Client: The target is an ABM domain-containing protein from Pseudomonadota.

Target sequence: MPAKSFIAQLRTRPEKRADLIALQCELKQLVFTHEPDVLVYELFQSDQDPDLFQVIATFRDEAAYEKHMQIDFHDRLVPGILACVAEDMQLDFYQSLS

Starting nanobody: QVQLQESGGGLVQAGGSLRLSCTTSGFTRNTVLLSWFRQAPGEEREFVGAISTDGRYTDYADSVKGRFTISRDNAKNTFYLQMNSLKTEDTAVYYCAARGVRLSSDPERNSYWGQGTQVTVSS

This is the structural model for those sequences.
């Protein structure tokens, strides 16, 4: 079963930068505590633009991804995360080749 | 298909009040946030406020805190922006937008926008 990956790009409102970081860090911690089938989950901040971020995740398979998208702490945290972004979030899927 | 339609815009005197409506259809479990934005001529689009579709999260821009309130009416699939103590700098086209999460690959962004409604605040 091939792993499933996404890369999400987020641009925050400057006044919500700290809130986005805090919310995404909380989500990452809960992922590692409760979702052993999430292989990669990382938040990156651009060296060039402090309001530009990427979230990179790899799930063991499609089922792991679907569980992540439906689990209660995802439902709780995502509205606040989306409220921090200045423009529409881009999220694209990739195949993990290694 | 998610659809949004704003209404209730118009001309109002400074210090007055106005309530905008955002009538929604096609919301799914993946539609999680309803936001209000505004855009004055020659300006960038500006965040006004947001409410989660379950009602548990709200946020407002500092420029409108204490004056504007977002609410929802589940029975009518409608969200409201109550605007009190209006100022001339509140003059703009107001948009509602819905955001959600995606469960499958799709190159389109997962945000939906209304057509906008004009609010004009005169002194």
């Amino acid at each position: 079963m091939p792993a499933k990956s996404f890369i999400a790009q987020l641009r925050t409102r400057p006044e919500k930068r700290a809130d986005l970081i805090a919310l995404q860090c909380e989500l990452k911690q809960l992922v590692f505590t409760h979702e052993p089938d999430v292989l990669v989950y990382e938040l990156f901040q651009s060296d060039q633009d402090p309001d530009l971020f990427q979230v990179i995740a790899t799930f063991r398979d499609e089922a792991a991804y679907e569980k992540h998208m439906q689990i209660d702490f995802h439902d709780r945290l995502v509205p606040g995360i989306l409220a921090c972004v200045a423009e529409d979030m881009q999220l694209d899927f990739y195949q993990s080749l290694s | 298909q998610v659809q949004l339609q704003e209404s209730g815009g118009g001309l109002v005197q400074a210090g007055g009040s106005l309530r905008l409506s955002c009538t929604t259809s096609g919301f799914t479990r993946n539609t999680v946030l309803l936001s209000w934005f505004r855009q004055a001529p020659g300006e960038e689009r500006e965040f006004v406020g947001a409410i989660s579709t379950d009602g548990r999260y709200t946020d407002y821009a500092d420029s409108v805190k204490g004056r504007f309130t977002i609410s929802r009416d589940n029975a009518k699939n409608t969200f409201y922006l109550q605007m009190n103590s209006l100022k001339t700098e509140d003059t703009a086209v107001y948009y509602c937008a819905a955001r959600g999460v995606r469960l499958s690959s799709d190159p389109e962004r997962n945000s939906y926008w209304g057509q906008g409604t004009q609010v004009t605040v005169s002194s």

Consultant: Every structure and binding change discussed here is a computed prediction, not a measurement.

Client: Classify the predicted effect of the nanobody mutations V32A/R109F on binding as increased, decreased or unchanged.

Consultant: Decreased, by prediction. Val32 rests on the target's Pro79, which the smaller alanine hardly reaches. Arg109 forms a salt bridge with target Asp88, while phenylalanine finds no lasting partner. The binder also shifts, and either loss could matter.

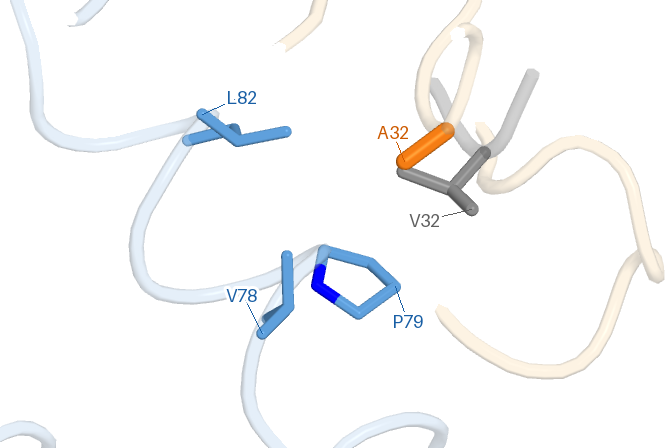
V32A beside target Val78, Pro79 and Leu82, with the old side chain gray, the new one orange and target residues blue. Throughout, dashed lines are the polar contacts of just the one model drawn; the text goes by what most predictions agree on, which may be fewer bonds.

Client: I'd welcome your opinion on whether V101I/S111D pushes predicted affinity up or down.

Consultant: Up, in the model, so this becomes the parent. The pose shifts, and where Val101 lay on target Met69, the larger isoleucine sits against Met89 and Leu91, a hydrophobic patch on a target strand. Asp111 gives up serine's hydrogen bond to target Asp88. The new packing may outweigh that loss, but neither mutation is tested alone.

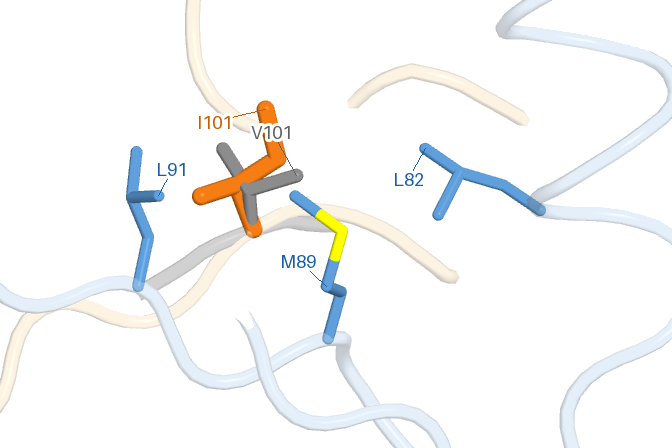
V101I near target Leu82, Met89 and Leu91, with the old binder laid onto the new pose.

Client: Is R102T predicted to bind less well than the parent?

Consultant: Yes, weaker binding is predicted. The backbone of Arg102 hydrogen-bonds to the backbone of target Met89 and Leu91, whereas threonine keeps no stable contact. The side chain may influence how the loop lies against that strand.

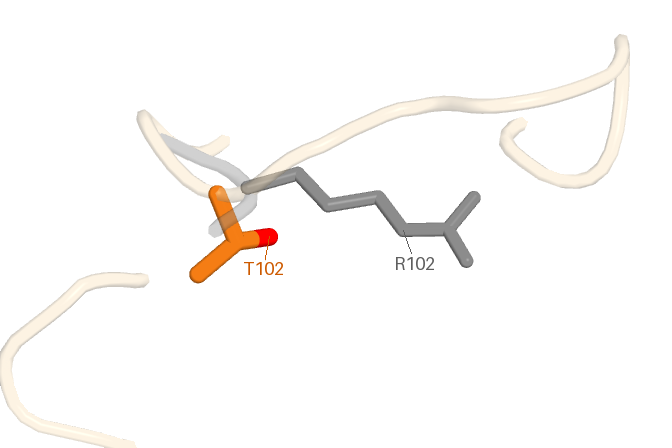
R102T, with the old binder overlaid on the new pose and no target residue near enough to draw.

Client: Should L103R be considered a predicted gain-of-binding variant?

Consultant: Yes, it is predicted to gain binding, and it is carried forward. Leucine contacts target Leu91, while arginine lies against Met69. The binder's Arg99 also regains hydrogen bonds to the backbone of target Leu82 and Val85, and its Ile101 reaches target Val78. Other contacts go, so the benefit may come from the loop resettling as a whole.

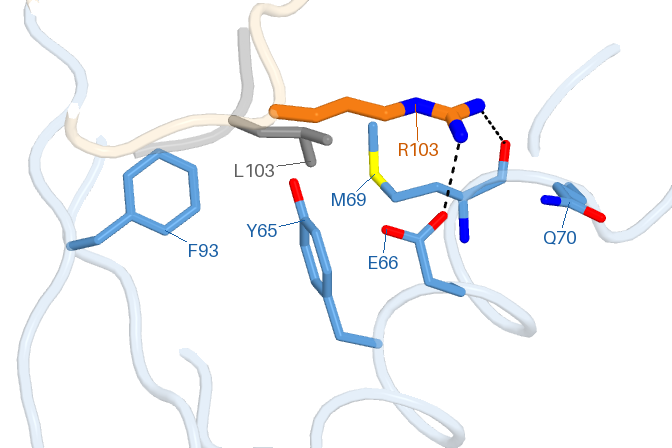
L103R among target Tyr65, Glu66, Met69, Gln70 and Phe93, with the old binder superimposed.

Client: Before I put S105Y on the order sheet, is it expected to hurt binding?

Consultant: Yes, predicted binding suffers. Serine only grazes target Phe93, and tyrosine only grazes Asp92, so the ring adds bulk with little packing. Neighbouring contacts rearrange, and the binder's Arg102 and Arg103 come off target Leu91 and Met69, respectively.

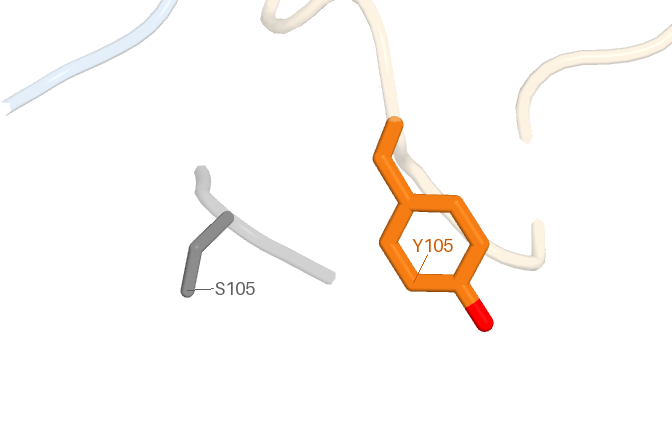
S105Y, with the old binder superimposed and no target residue close enough to show.

Client: Is computed binding increased, decreased or unchanged with S52K?

Consultant: Greatly decreased, in the prediction. The small serine fits against target Pro79. Lysine instead forms a salt bridge with target Asp75, but the pose moves and the binder's Tyr57 leaves target Ala83. A new charge pair apparently cannot make up for disturbing the fit along this helix.

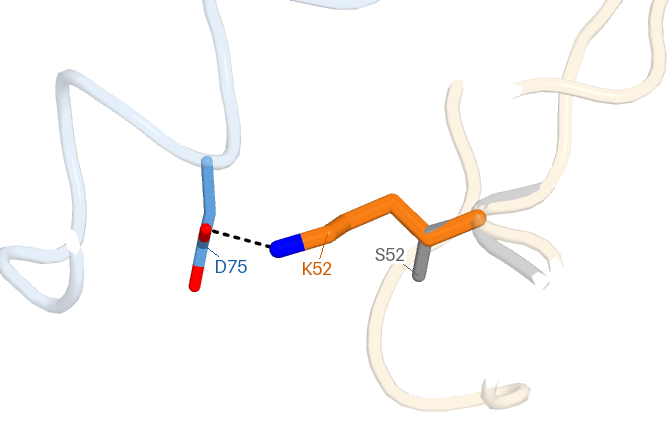
S52K and target Asp75, with the old binder laid onto the new pose.

Client: In your opinion, does V32L/S105T push predicted affinity up or down?

Consultant: Down, as modelled. Leucine settles onto target Val78 and Leu82, where valine makes only glancing contact with the helix. However, threonine loses serine's light touch on target Phe93, and the binder's Ile101 leaves target Val78. This pair alone cannot tell us which mutation is costly.

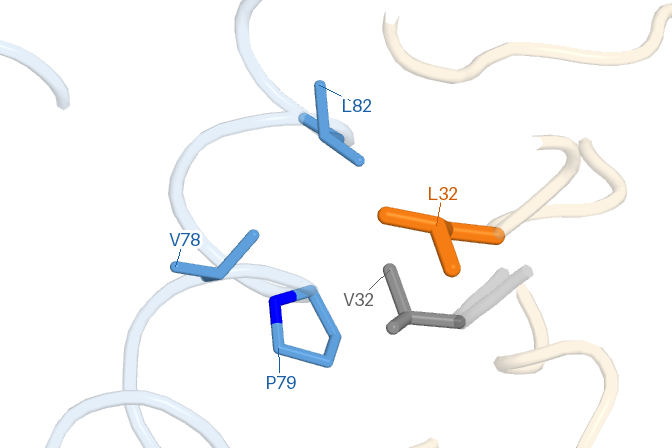
V32L beside target Val78, Pro79 and Leu82.

Client: Would R102F be expected to bind less well than the parent?

Consultant: Yes, weaker binding is expected. In this parent Arg102 leans on target Leu91, while phenylalanine merely brushes Met89 and Leu91. The binder's Arg103 also moves from target Met69 to Phe93. A hydrophobic ring seems to offer little when it cannot settle onto the nearby hydrophobic surface.

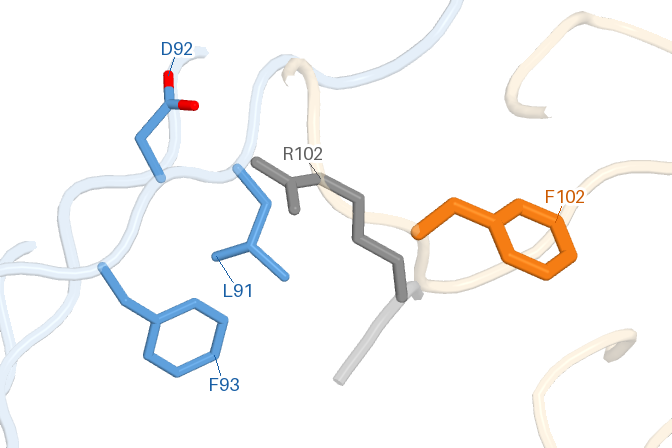
R102F near target Leu91, Asp92 and Phe93.

Client: Does V32L/D54N count as a gain-of-binding candidate, as modelled?

Consultant: Yes, it gains predicted binding and becomes the parent. Leu32 packs against target Leu82, which valine scarcely reaches. Neither aspartate nor asparagine at 54 holds a target contact, but the binder's nearby Arg56 gains a salt bridge to target Asp75. Removing a negative charge may ease that pairing. Since V32L also appears in a losing candidate, its partner mutation seems to matter.

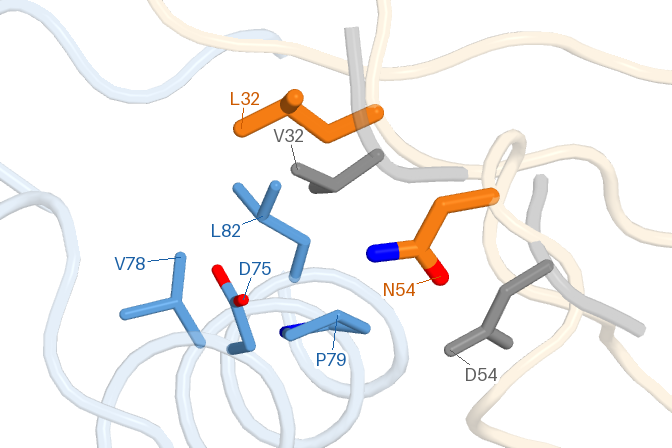
V32L/D54N with target Asp75, Val78, Pro79 and Leu82.

Client: Before I order L33I/N110R, tell me: is it predicted to hurt binding?

Consultant: Yes, computed binding suffers badly. Isoleucine keeps leucine's contacts with target Pro79, Leu82 and Ala83. Asn110, though, hydrogen-bonds to target Asp88 through both backbone and side chain, and arginine loses that hold. The binder's Asp111 also loses its bonds to that residue. This points toward position 110 without isolating it.

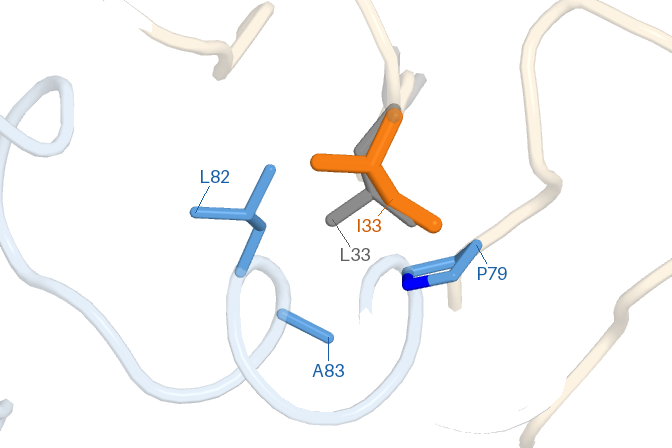
L33I against target Pro79, Leu82 and Ala83.

Client: How would you classify the effect of G100S/N110L on modelled binding?

Consultant: Sharply decreased, by prediction. Ser100 keeps glycine's backbone bonds to target Asp88 and Met89 and adds a side-chain bond to Asp88. Leu110 has no polar side chain to replace asparagine's amide and loses contact, while the bonds from binder Asp111 to target Asp88 vanish again. Losing that network is the likelier cause.

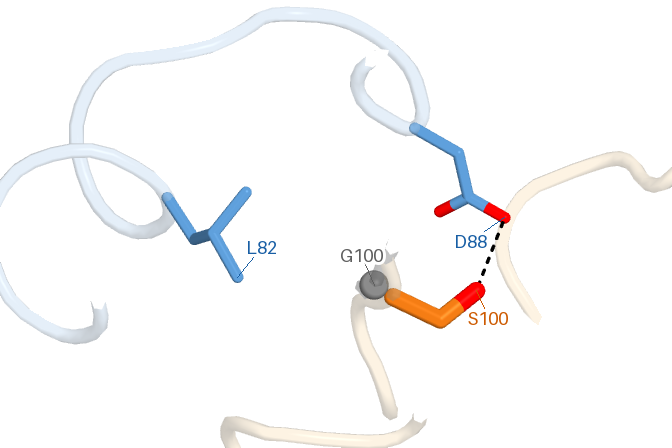
G100S beside target Leu82 and Asp88.

Client: Which way do you think G100E pushes computed affinity?

Consultant: Far down, in the model. The backbone bonds at 100 survive, but glutamate puts a negative charge next to target Asp88, and the binder's Asn110 loses its hydrogen bonds there. Repulsion and crowding are both plausible where glycine took up so little room.

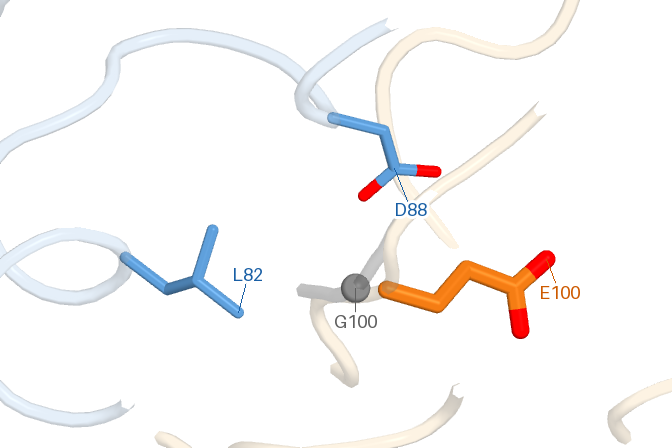
G100E beside target Leu82 and Asp88.

Client: Is weaker binding predicted for R56K/R109Y than for the parent?

Consultant: Yes, weaker binding is predicted. Lysine keeps the charge of Arg56 but not its salt bridge to target Asp75, perhaps because it is shorter. Tyrosine lies against target Asp88, which Arg109 only skims in this parent, yet the binder's Asn110 and Asp111 lose hydrogen bonds to it. Either mutation could be responsible.

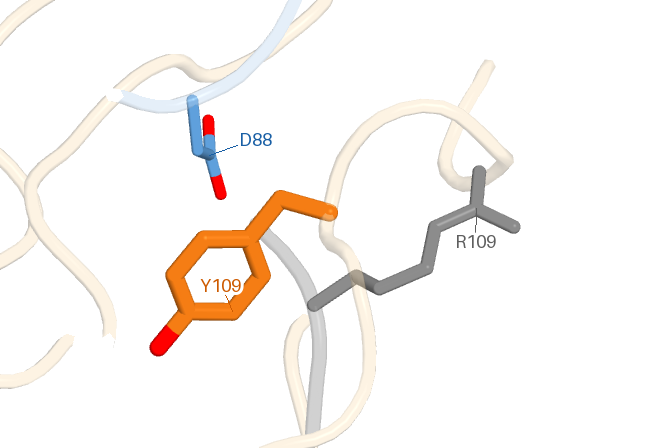
R109Y next to target Asp88.

Client: Should N54D/R103D be considered a gain-of-binding variant, as computed?

Consultant: No, it is predicted to lose binding. Residue 103 contacts target Phe93 as either arginine or aspartate. Asp54 brings a negative charge to the edge of target Asp75, and the salt bridge from binder Arg56 disappears. That fits the earlier reading of position 54, although the charge reversal at 103 may contribute.

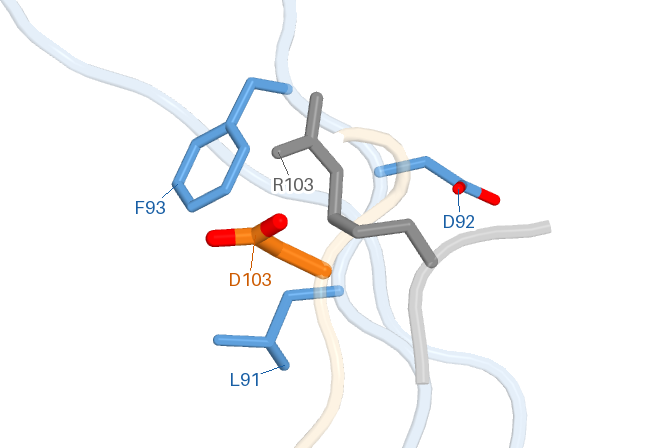
R103D near target Leu91, Asp92 and Phe93.

Client: Before R102D goes on the order sheet, is it expected to hurt binding?

Consultant: Yes, modelled binding suffers severely. Arg102 now lies against target Asp88 and pairs its backbone with Met89 and Leu91. Aspartate retains only a faint contact with target Leu91. Threonine, phenylalanine and aspartate all fall short, suggesting that arginine helps seat the loop, and a negative charge near target Asp88 may add a further penalty.

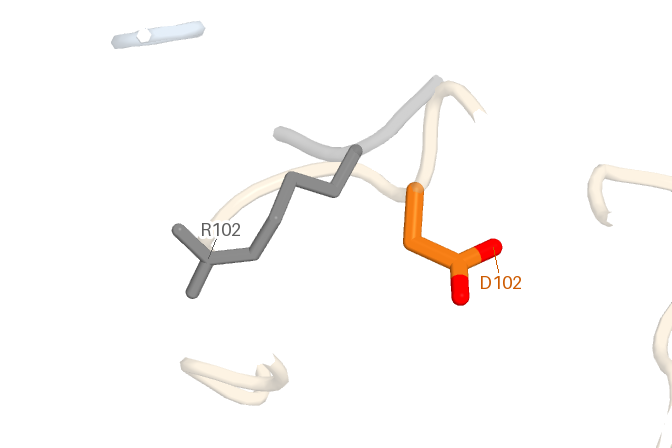
R102D, with the old binder superimposed and no target residue within drawing range.

Client: Classify predicted binding with Y57R/I101F as increased, decreased or unchanged.

Consultant: Strongly decreased, as computed. Tyr57 covers target Pro79 and Gly80, whereas arginine only brushes Arg76 and Pro79. Phe101 keeps isoleucine's partners and adds target Met69, but the binder's Arg102 and Asn110 each lose a contact with target Asp88. Lost helix packing, extra bulk in the loop, or both could explain it.

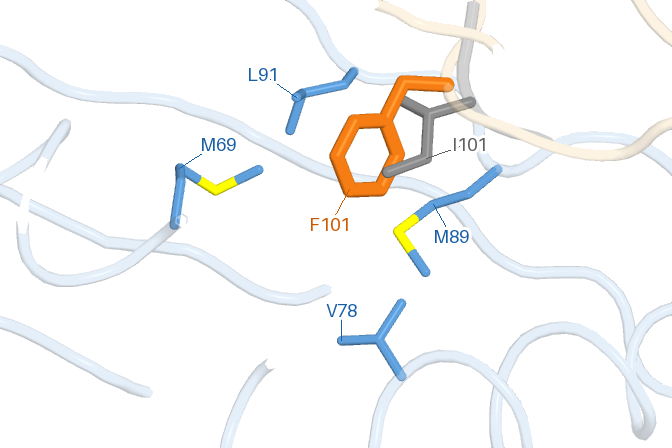
I101F among target Met69, Val78, Met89 and Leu91.

Client: I'd welcome your view on whether R29P moves modelled affinity up or down.

Consultant: Down, by prediction. Neither Arg29 in this parent nor proline has a lasting target contact, and the binder's Arg102 even gains a hydrogen bond to target Gln90. The contacts do not explain this result.

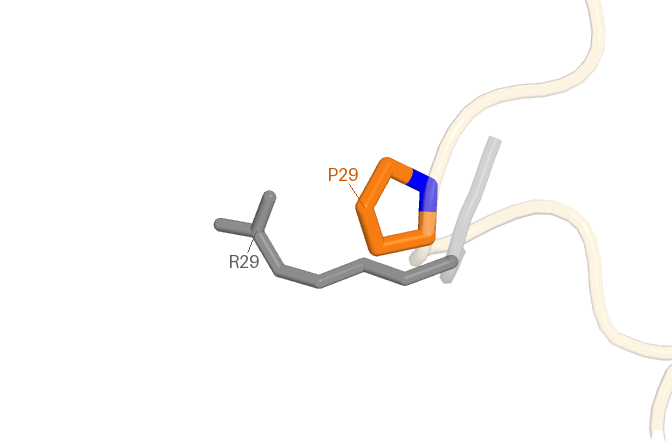
R29P, with no target residue close enough to draw.

Client: Which design is best overall?

Consultant: The one carrying V32L/D54N/V101I/L103R/S111D. It is predicted to bind far better than the starting nanobody, and its interface is modelled with confidence.

Final sequence: QVQLQESGGGLVQAGGSLRLSCTTSGFTRNTLLLSWFRQAPGEEREFVGAISTNGRYTDYADSVKGRFTISRDNAKNTFYLQMNSLKTEDTAVYYCAARGIRRSSDPERNDYWGQGTQVTVSS

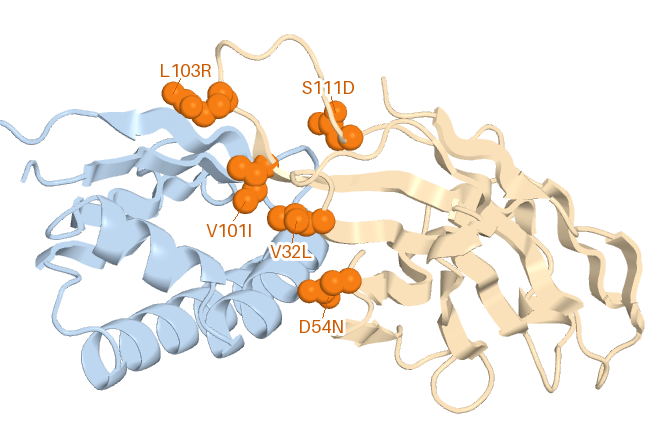
The whole final complex, with the target pale blue, the binder pale orange and the side chains that differ from the start as orange spheres.

Client: What does this target want from a binder?

Consultant: The predictions favor a CDR3 loop that hydrogen-bonds along the target strand from Met89 to Asp92. On the binder, that means a compact Gly100, an aliphatic Ile101 against target Met89 and Leu91, and arginine at 102 and 103. Target Asp88 is the polar hub, held by the binder's Gly100, Asn110 and the backbone of Asp111.

At the target helix, they favor hydrophobic and aromatic cover for Pro79, Gly80, Leu82 and Ala83, supplied by the binder's Leu32, Leu33 and Tyr57, with a small serine at 52. Binder Arg56 pairs with target Asp75, apparently helped by a neutral residue at 54.

They disfavor acidic side chains at binder positions 100 and 102, bulky ones at 52 and 105, and changes that loosen Asn110. An added contact is a poor guide by itself, since several candidates gain one while disturbing others and are predicted to bind less well.